Designing a nanobody against a DUF7344 protein from Natrinema

How does a binder grip a surface that mixes histidines and glutamates with small alanines? Histidine rings can both stack and hydrogen bond, glutamates bring negative charge, and alanines offer only shallow nonpolar patches. That is the problem at this largely helical site on a DUF7344 domain-containing protein from Natrinema.

Target sequence (possibly a single domain of the protein): MEYETHPPVTDEQTIDTLFALLRNRYRRDVVDILSERESSMPLHDLAAVVATAETGPESDRASTERTHEVAATLHHSHLPKLDDADIVDYDTETHSVTPVRATALAALMRSVENGR

Starting nanobody: QVQLVESGGGLVQSGDSLRLSCTASGRLDDDYLLGWYRQAPGKRRELVADIYSESNIYYADSVKGRFTISRDNTKDTVYLQMNSLKPEDTAVYYCNAYDMYTSENYWGKGTQVTVSS

This is the structural model for those sequences.
């Protein structure tokens, strides 16, 4: 028996971890943004893109204040969670984020959304 | 461009308290994520606590309930109150200021905290 859109999973905790990671919109946005990069990205730059993605009919840029709030939230919660799961490498000393498995997870996300 | 100077370290006994201070040579406004890191012998430097605002504060699990971070922007100073100190808290403690606007990252020279059992 073969599974078409997902590789076989031998660790049930790994699947549960991935589903938990993907439940939060900010973590999904981070994975998508970093899936198209090969190099590290500063926390602030990542937060600016994430914050801009959440703005509605307004401009193409989020406010500085909102960007800083998003940056703090990513720094305290979401980037550590993604780092623990080896999706990114988050260096808390330099405040830089490096994609590790973001491309693979982003492809999986798109495959699930499309194959409904 | 921002220089950070830590003070308040020293030699204390297990169970004692210390208060670390870090004063900046430049203005510390609301654009900074301010933090305390520590490095024990033979270990990598680790984040202990940081503060962006009163509603956005982080503590490492190993220090929760014992350490308190605070900031006073009028004095350009960040504090770390360390209560119930343990030998495993022995480290050099570093102040960090991350400019959330420019992404510039500033470090102090560190202050030694030694907790004897």
């Amino acid at each position: 028996m073969e599974y078409e859109t997902h590789p076989p999973v031998t660790d049930e905790q790994t699947i549960d971890t991935l589903f938990a990671l993907l439940r939060n919109r900010y973590r999904r946005d981070v994975v998508d943004i970093l899936s198209e990069r090969e190099s590290s990205m500063p926390l602030h730059d990542l937060a600016a893109v994430v914050a801009t993605a959440e703005t509605g009919p307004e401009s193409d840029r989020a406010s500085t204040e909102r960007t800083h709030e998003v940056a703090a939230t990513l720094h305290h919660s979401h980037l550590p969670k993604l780092d623990d799961a080896d999706i990114v490498d988050y260096d808390t000393e330099t405040h830089s984020v490096t994609p590790v498995r973001a491309t693979a997870l982003a492809a999986l996300m798109r495959s699930v959304e499309n194959g409904r | 461009q921002v220089q950070l100077v830590e003070s308040g370290g020293g030699l204390v006994q297990s169970g004692d308290s210390l208060r670390l201070s870090c004063t900046a040579s430049g203005r510390l406004d609301d654009d900074y994520l301010l933090g305390w890191y520590r490095q024990a012998p033979g270990k990598r430097r680790e984040l202990v606590a940081d503060i962006y605002s009163e509603s956005n504060i982080y503590y490492a699990d190993s220090v929760k309930g014992r350490f308190t971070i605070s900031r006073d922007n009028t004095k350009d100073t960040v504090y770390l109150q360390m209560n119930s100190l343990k030998p495993e808290d022995t480290a050099v403690y570093y102040c960090n200021a991350y400019d959330m606007y420019t992404s510039e990252n500033y470090w102090g020279k560190g202050t030694q905290v030694t907790v004897s059992s």

All structures and binding changes here come from a computer model's assessment of predicted interfaces, and none is measured. Residues are numbered sequentially along each chain, without an antibody numbering scheme. Each step mutates the parent sequence, meaning the best nanobody so far.

At the start, the nanobody's CDR1 and CDR2 loops meet the target helix running through His68, Ala72, His75 and His76. CDR3 reaches target Leu43, His44 and His95, while framework residues lie against the target's Thr92–Glu93 loop.

1. What does Asn56Tyr+Tyr101Asn do? In CDR2, Asn56 only grazes target Glu69, Ala72 and His76, while Tyr101 in CDR3 rests on target Thr64. Prediction: The pair ranks better and becomes the parent sequence. Tyr56 packs against Glu69 and Ala72, Asn101 hydrogen bonds to target His68, and the nanobody's Tyr52 gains contact with Glu69. A broad ring probably covers this shallow stretch of helix better than a short amide, though this step cannot divide the credit.

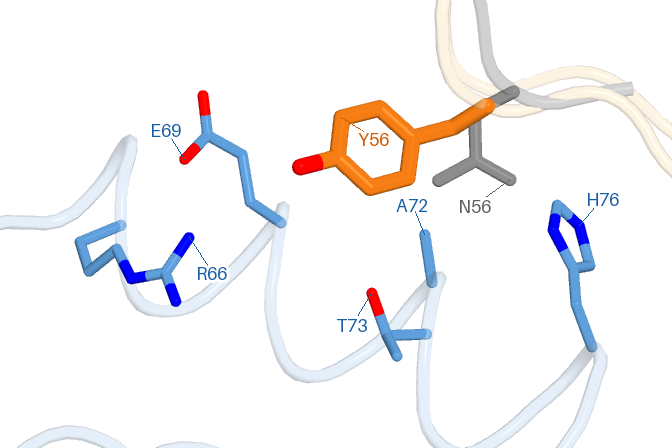
Asn56Tyr beside target Glu69, Ala72 and His76, with the old side chain gray, the new one orange and target residues blue. Each close-up shows one of several predicted models, with close polar atoms joined by dashes; the discussion ignores those that don't recur across predictions.

2. How does Tyr56Arg+Ile57His+Met100Glu fare? Tyr56 covers target Glu69 and Ala72, and its neighbor Ile57 brushes His76. Met100 in CDR3 packs on target His68 and Ala71, with backbone hydrogen bonds to His44 and His68. Prediction: Predicted binding is far weaker, and the model finds no reliable placement for the nanobody. Putting charges where a ring and a nonpolar chain had packed may be costly, but no single mutation can be blamed.

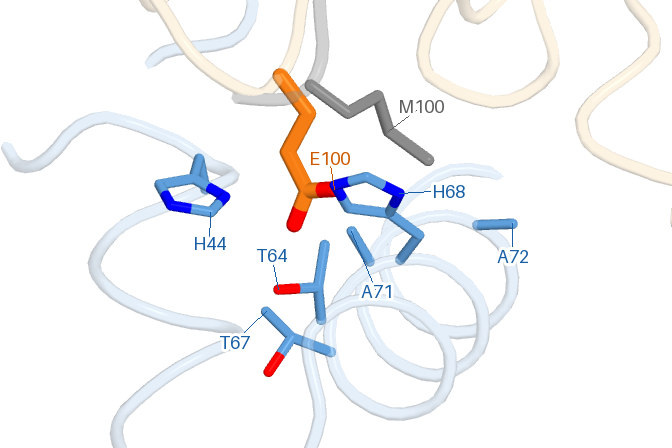
Met100Glu, laid onto the parent's pose, near target His44, His68 and Ala71.

3. What follows from Tyr52Asn? This CDR2 tyrosine lies across target His68, Glu69 and Ala72. Prediction: The mutation is expected to hurt badly, leaving the binding geometry uncertain. Asparagine can still hydrogen bond, but it probably lacks the reach and flat surface needed to span this turn of helix.

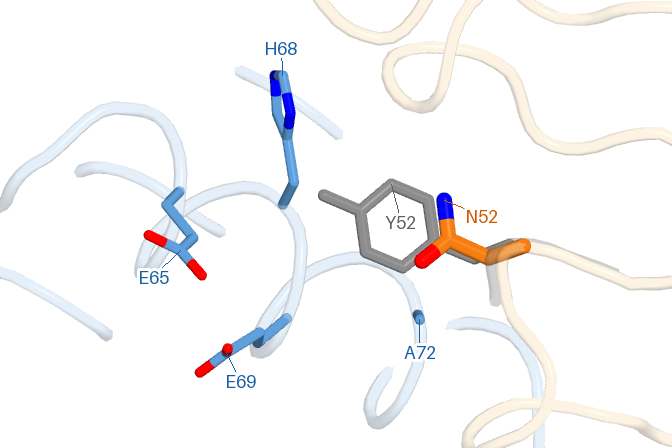
Tyr52Asn with target Glu65, His68, Glu69 and Ala72.

4. What is the effect of Tyr56Phe+Asn105Tyr? Tyr56 sits on target Glu69 and Ala72, and Asn105 in CDR3 hydrogen bonds to the backbone of target Glu93. Prediction: This variant ranks far worse, with no dependable model of the complex. Phenylalanine keeps the ring at 56, so replacing the small amide at 105 is a plausible cause, although the missing hydroxyl at 56 could also matter.

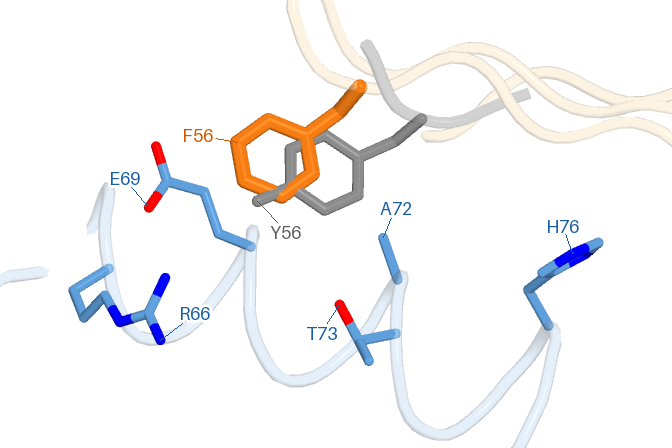
Tyr56Phe near target Arg66, Glu69, Ala72 and Thr73.

5. What about Tyr56Leu alone? It exchanges the ring over target Glu69 and Ala72 for a branched aliphatic chain. Prediction: Predicted binding is weaker. Leu56 makes only glancing contact with target Glu69, Ala72, Thr73 and His76, and framework Tyr37 stops packing on target Glu93. Being hydrophobic appears insufficient here, and tyrosine's length and flat face probably suit the surface better.

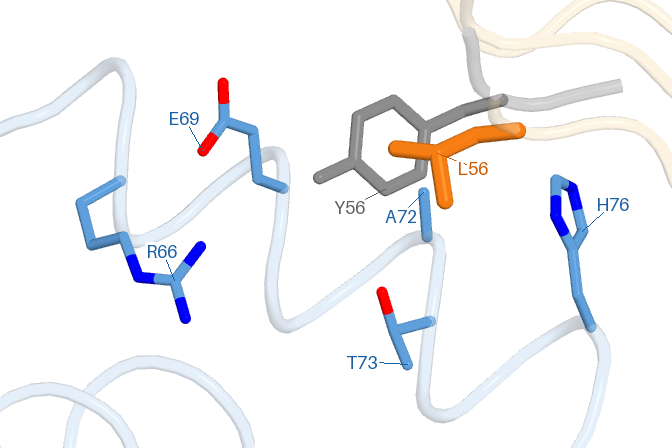
Tyr56Leu alongside target Glu69, Ala72, Thr73 and His76.

6. Where does Tyr56Ala+Tyr98Ala lead? Tyr56 contacts target Glu69 and Ala72. Tyr98 in CDR3 packs on target Leu43 and His95 and hydrogen bonds to the His44 backbone. Prediction: The pair is predicted to be very harmful, and no convincing docked arrangement emerges. Cutting both rings back to methyl groups probably strips packing from separate parts of the site, in unknown proportions.

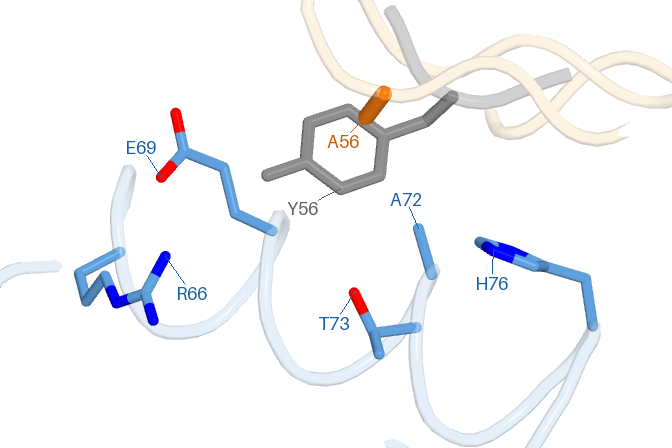
Tyr56Ala with target Glu69, Ala72 and His76.

7. How does the interface respond to Tyr58Phe? The mutation removes the hydroxyl from a CDR2 ring that rests on target His76. Prediction: It ranks worse. Phe58 still packs on His76, while the distant framework Tyr37 loses its packing on target Glu93. The local contacts do not explain why the hydroxyl is preferred.

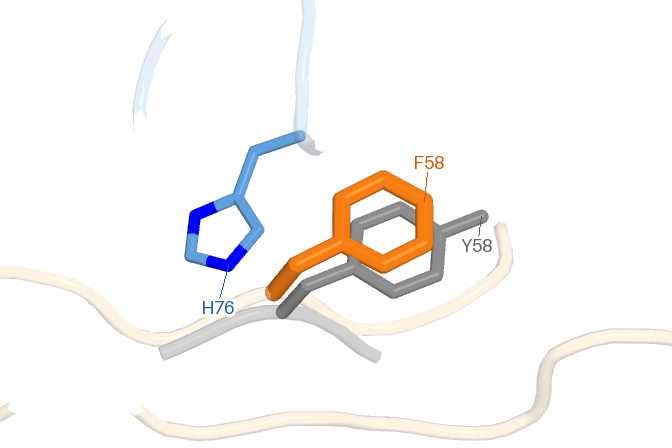
Tyr58Phe next to target His76.

8. What comes of Tyr56Asn+Met100Leu+Asn105Tyr? Tyr56 packs on target Glu69 and Ala72. Met100 lies on target His68 and Ala71, its backbone bonded to His44 and His68, and Asn105 bonds to the target's Glu93 backbone. Prediction: The combination is expected to hurt greatly, and the model cannot settle on a complex. The starting design docks with Asn56, which casts some suspicion on the branched leucine or the bulky Tyr105, but neither is tested alone.

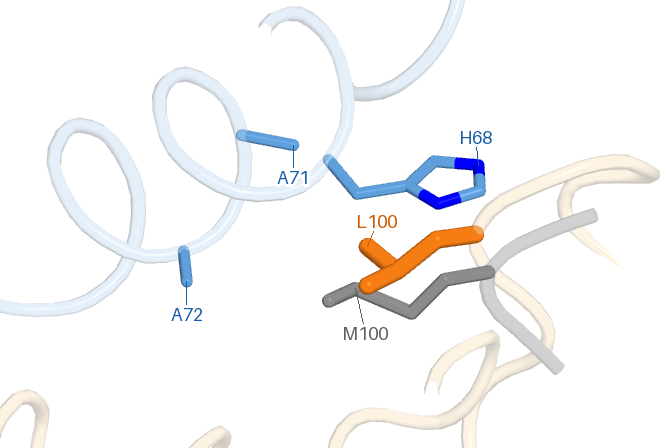
Met100Leu beside target His68, Ala71 and Ala72.

9. What happens with Asn101Tyr? This restores the original CDR3 residue in place of the asparagine that hydrogen bonds to target His68. Prediction: Predicted binding is weaker. Tyr101 merely skims target His44, Thr64 and His68, and framework Tyr37 no longer packs on target Thr92. This isolates part of step 1: with Tyr56 present, asparagine is favored at 101, probably because its compact amide can pair with the histidine.

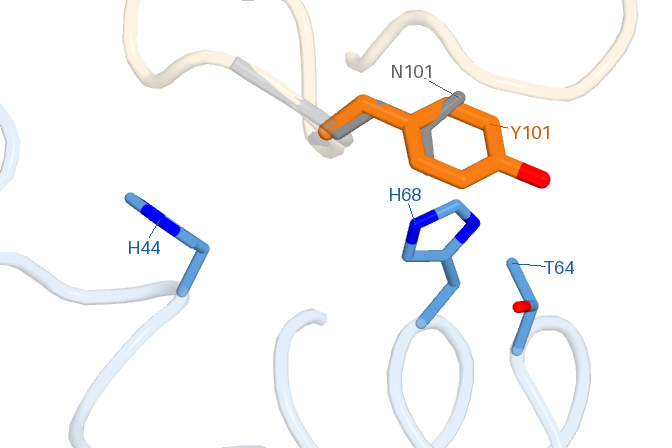
Asn101Tyr among target His44, Thr64 and His68.

10. What does Leu33Glu change? Leu33 in CDR1 packs against target His75. Prediction: The variant ranks far worse and has no trustworthy bound orientation. Glutamate can pair with histidine in principle, but here it would probably bury a negative charge near the nanobody's own Asp50, which also contacts His75.

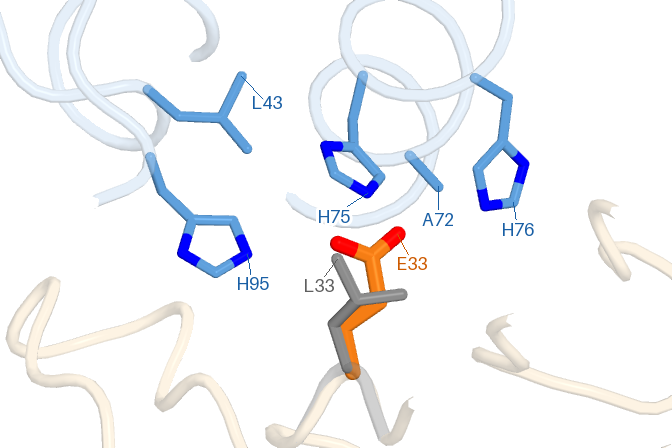
Leu33Glu, placed on the parent's pose, near target Ala72, His75 and His76.

11. How does Tyr56Asn+Thr102Ser+Asn105Ser compare? Tyr56 covers target Glu69 and Ala72, Thr102 in CDR3 has no consistent target contact, and Asn105 bonds to the target's Glu93 backbone. Prediction: Predicted binding is much weaker, with the nanobody's position unresolved. Shorter side chains may give up both the helix packing and the hydrogen bond. Every replacement of Asn105 has fared poorly, but always alongside a mutation at 56.

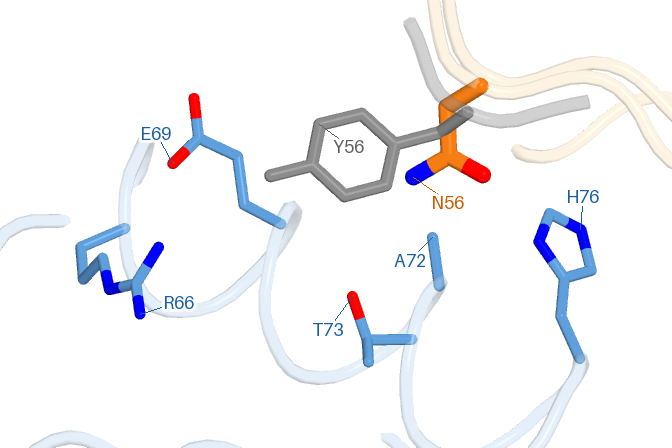
Tyr56Asn near target Glu69, Ala72 and Thr73.

12. What results from Asp50Tyr+Asn101Gly? Asp50 in CDR2 hydrogen bonds to target His75 and His76, and Asn101 does the same with His68. Prediction: These mutations are predicted to be strongly harmful, and no credible pose remains. Both remove polar partners of target histidines, and tyrosine may also crowd the space that aspartate fits. Their separate costs are unknown.

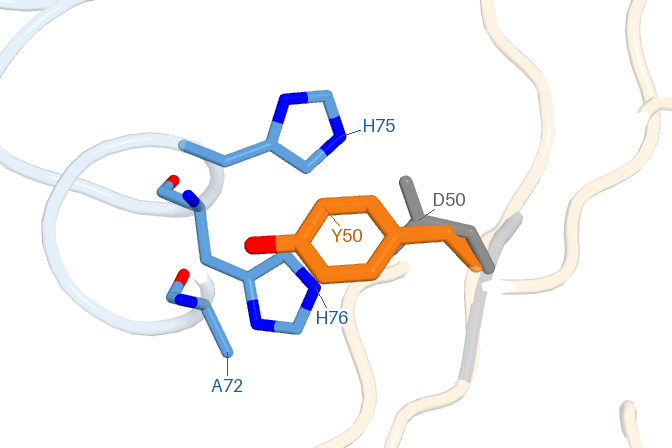
Asp50Tyr, overlaid on the parent's pose, with target Ala72, His75 and His76.

13. What is the effect of Ser103Gly? This CDR3 serine only brushes target Pro42 and His44. Prediction: It ranks far better and becomes the parent sequence. Gly103 itself hardly meets His44, but the backbone hydrogen bond to that histidine now comes from the nanobody's Thr102 instead of Met100. Glycine's flexibility and lack of a side chain probably let the loop settle more comfortably against the target.

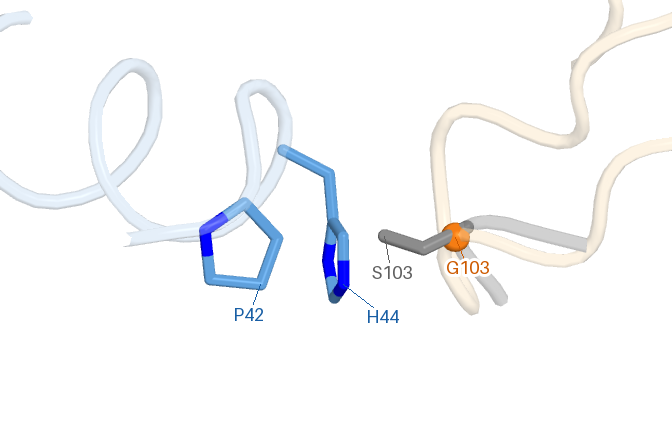
Ser103Gly beside target Pro42 and His44.

14. How does Asp30Ser+Asp31Ser+Leu34Val fare in CDR1? Asp30 grazes target His68, Asp31 packs on it, and Leu34 makes no lasting target contact. Prediction: The set is expected to help and is carried forward as the parent sequence. Both serines touch His68 only lightly, and Val34 stays off the target, so new contacts do not explain the gain. Less negative charge near target Glu65 and Glu69 may help, as might altered packing inside the nanobody.

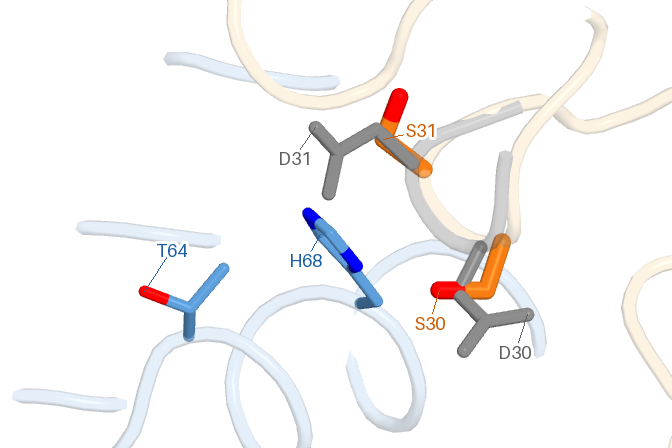
Asp30Ser and Asp31Ser near target Thr64 and His68.

15. What follows from Gly103Phe? It places a large ring where glycine has only faint contact with target His44. Prediction: Predicted binding is far weaker. Phe103 does pack on His44, and the Met100 backbone gains a hydrogen bond to target His68. However, the nanobody's Tyr98 loses its packing on target Leu43 and His44 and its bond to the His44 backbone. The new ring seems to displace more valuable contacts, consistent with glycine also outranking serine here.

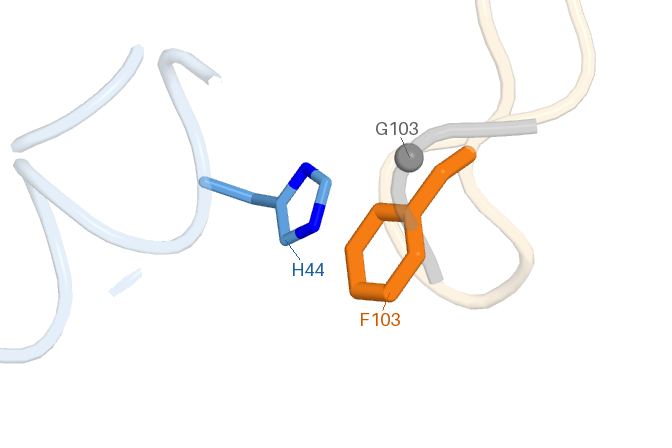
Gly103Phe next to target His44.

16. What does Tyr98Gln+Met100Gln+Asn101Gln do to CDR3? Tyr98 packs on target Leu43, His44 and His95 and hydrogen bonds to His44, including its backbone. Met100 rests on target His68, to which Asn101 hydrogen bonds. Prediction: The variant ranks far worse, and its placement is unreliable. Flexible amides probably cannot replace the aromatic and nonpolar packing, and Gln101 may be too long for asparagine's bond. These effects cannot be separated.

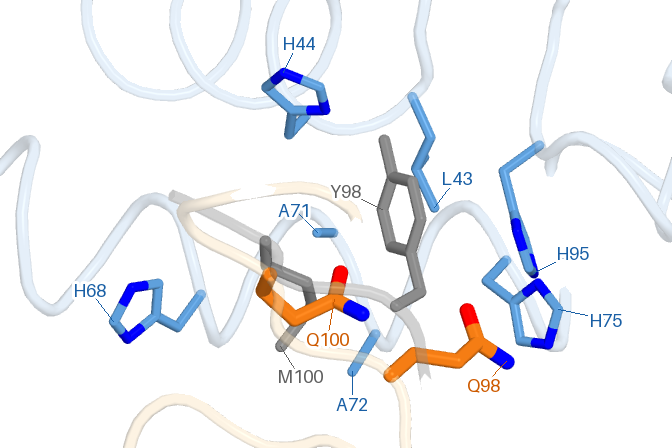
Tyr98Gln and Met100Gln among target Leu43, His44, His68 and His95.

17. Where does Leu33Gln+Tyr52Ser lead? Leu33 packs on target His75, while Tyr52 lies against target His68 and Glu69 and hydrogen bonds to His68. Prediction: The pair is expected to hurt severely. Gln33 keeps the His75 packing and adds a hydrogen bond to it, but Ser52 only skims target Ala72 and His76. The lost ring is the likelier cause given step 3, although Gln33 may contribute.

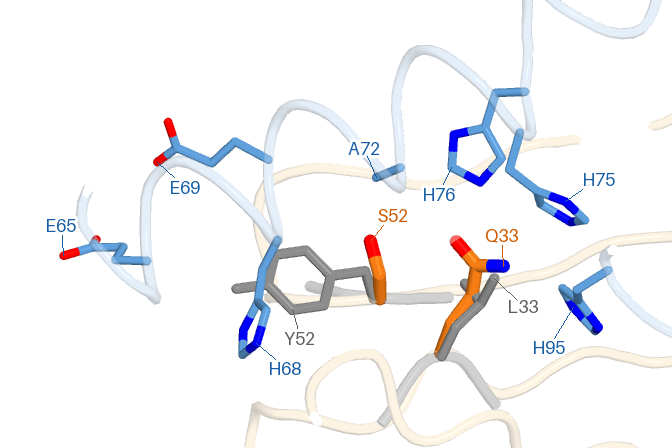
Leu33Gln and Tyr52Ser with target His68, Glu69, Ala72, His75 and His76.

The best design overall is the one from step 14, carrying Asp30Ser+Asp31Ser+Leu34Val+Asn56Tyr+Tyr101Asn+Ser103Gly. It ranks far better than the start, and its interface is modelled with confidence.

Final nanobody: QVQLVESGGGLVQSGDSLRLSCTASGRLDSSYLVGWYRQAPGKRRELVADIYSESYIYYADSVKGRFTISRDNTKDTVYLQMNSLKPEDTAVYYCNAYDMNTGENYWGKGTQVTVSS

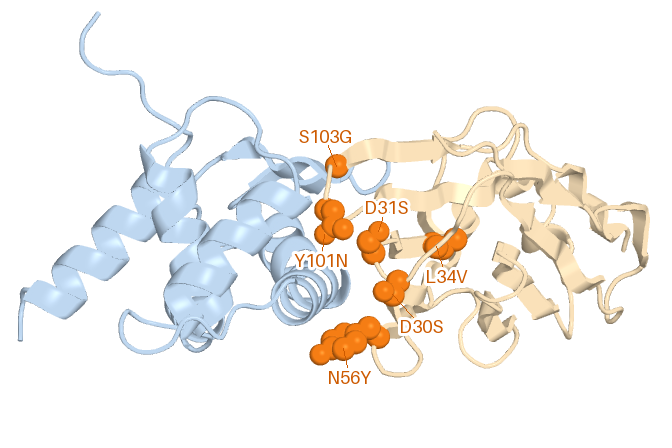
The whole final complex, with the target pale blue, the nanobody pale orange and side chains that differ from the start as orange spheres.

What does this target want from a binder? Along its helix, the predictions favor tyrosines at nanobody positions 52, 56 and 58, covering target His68, Glu69, Ala72 and His76. They also favor leucine over glutamate at 33 against target His75, a compact asparagine at 101 to bond with His68, and glycine at 103 so that CDR3 can settle beside His44. Serines at 30 and 31 with valine at 34 are favored as a group.

The best model also keeps Tyr98 against target Leu43, His44 and His95, Met100 on His68, Asp50 bonded to His75 and His76, and Asn105 bonded to the Glu93 backbone. These are replaced only in combinations, so their individual importance is less certain. Framework Tyr37, Arg45 and Trp107, never mutated, surround target Glu93, with Arg45 forming a salt bridge.

The predictions argue against shrinking the CDR2 tyrosines, putting an acid at 33, or adding bulk at 101 or 103. A new contact is unlikely to pay if it costs the aromatic packing already in place.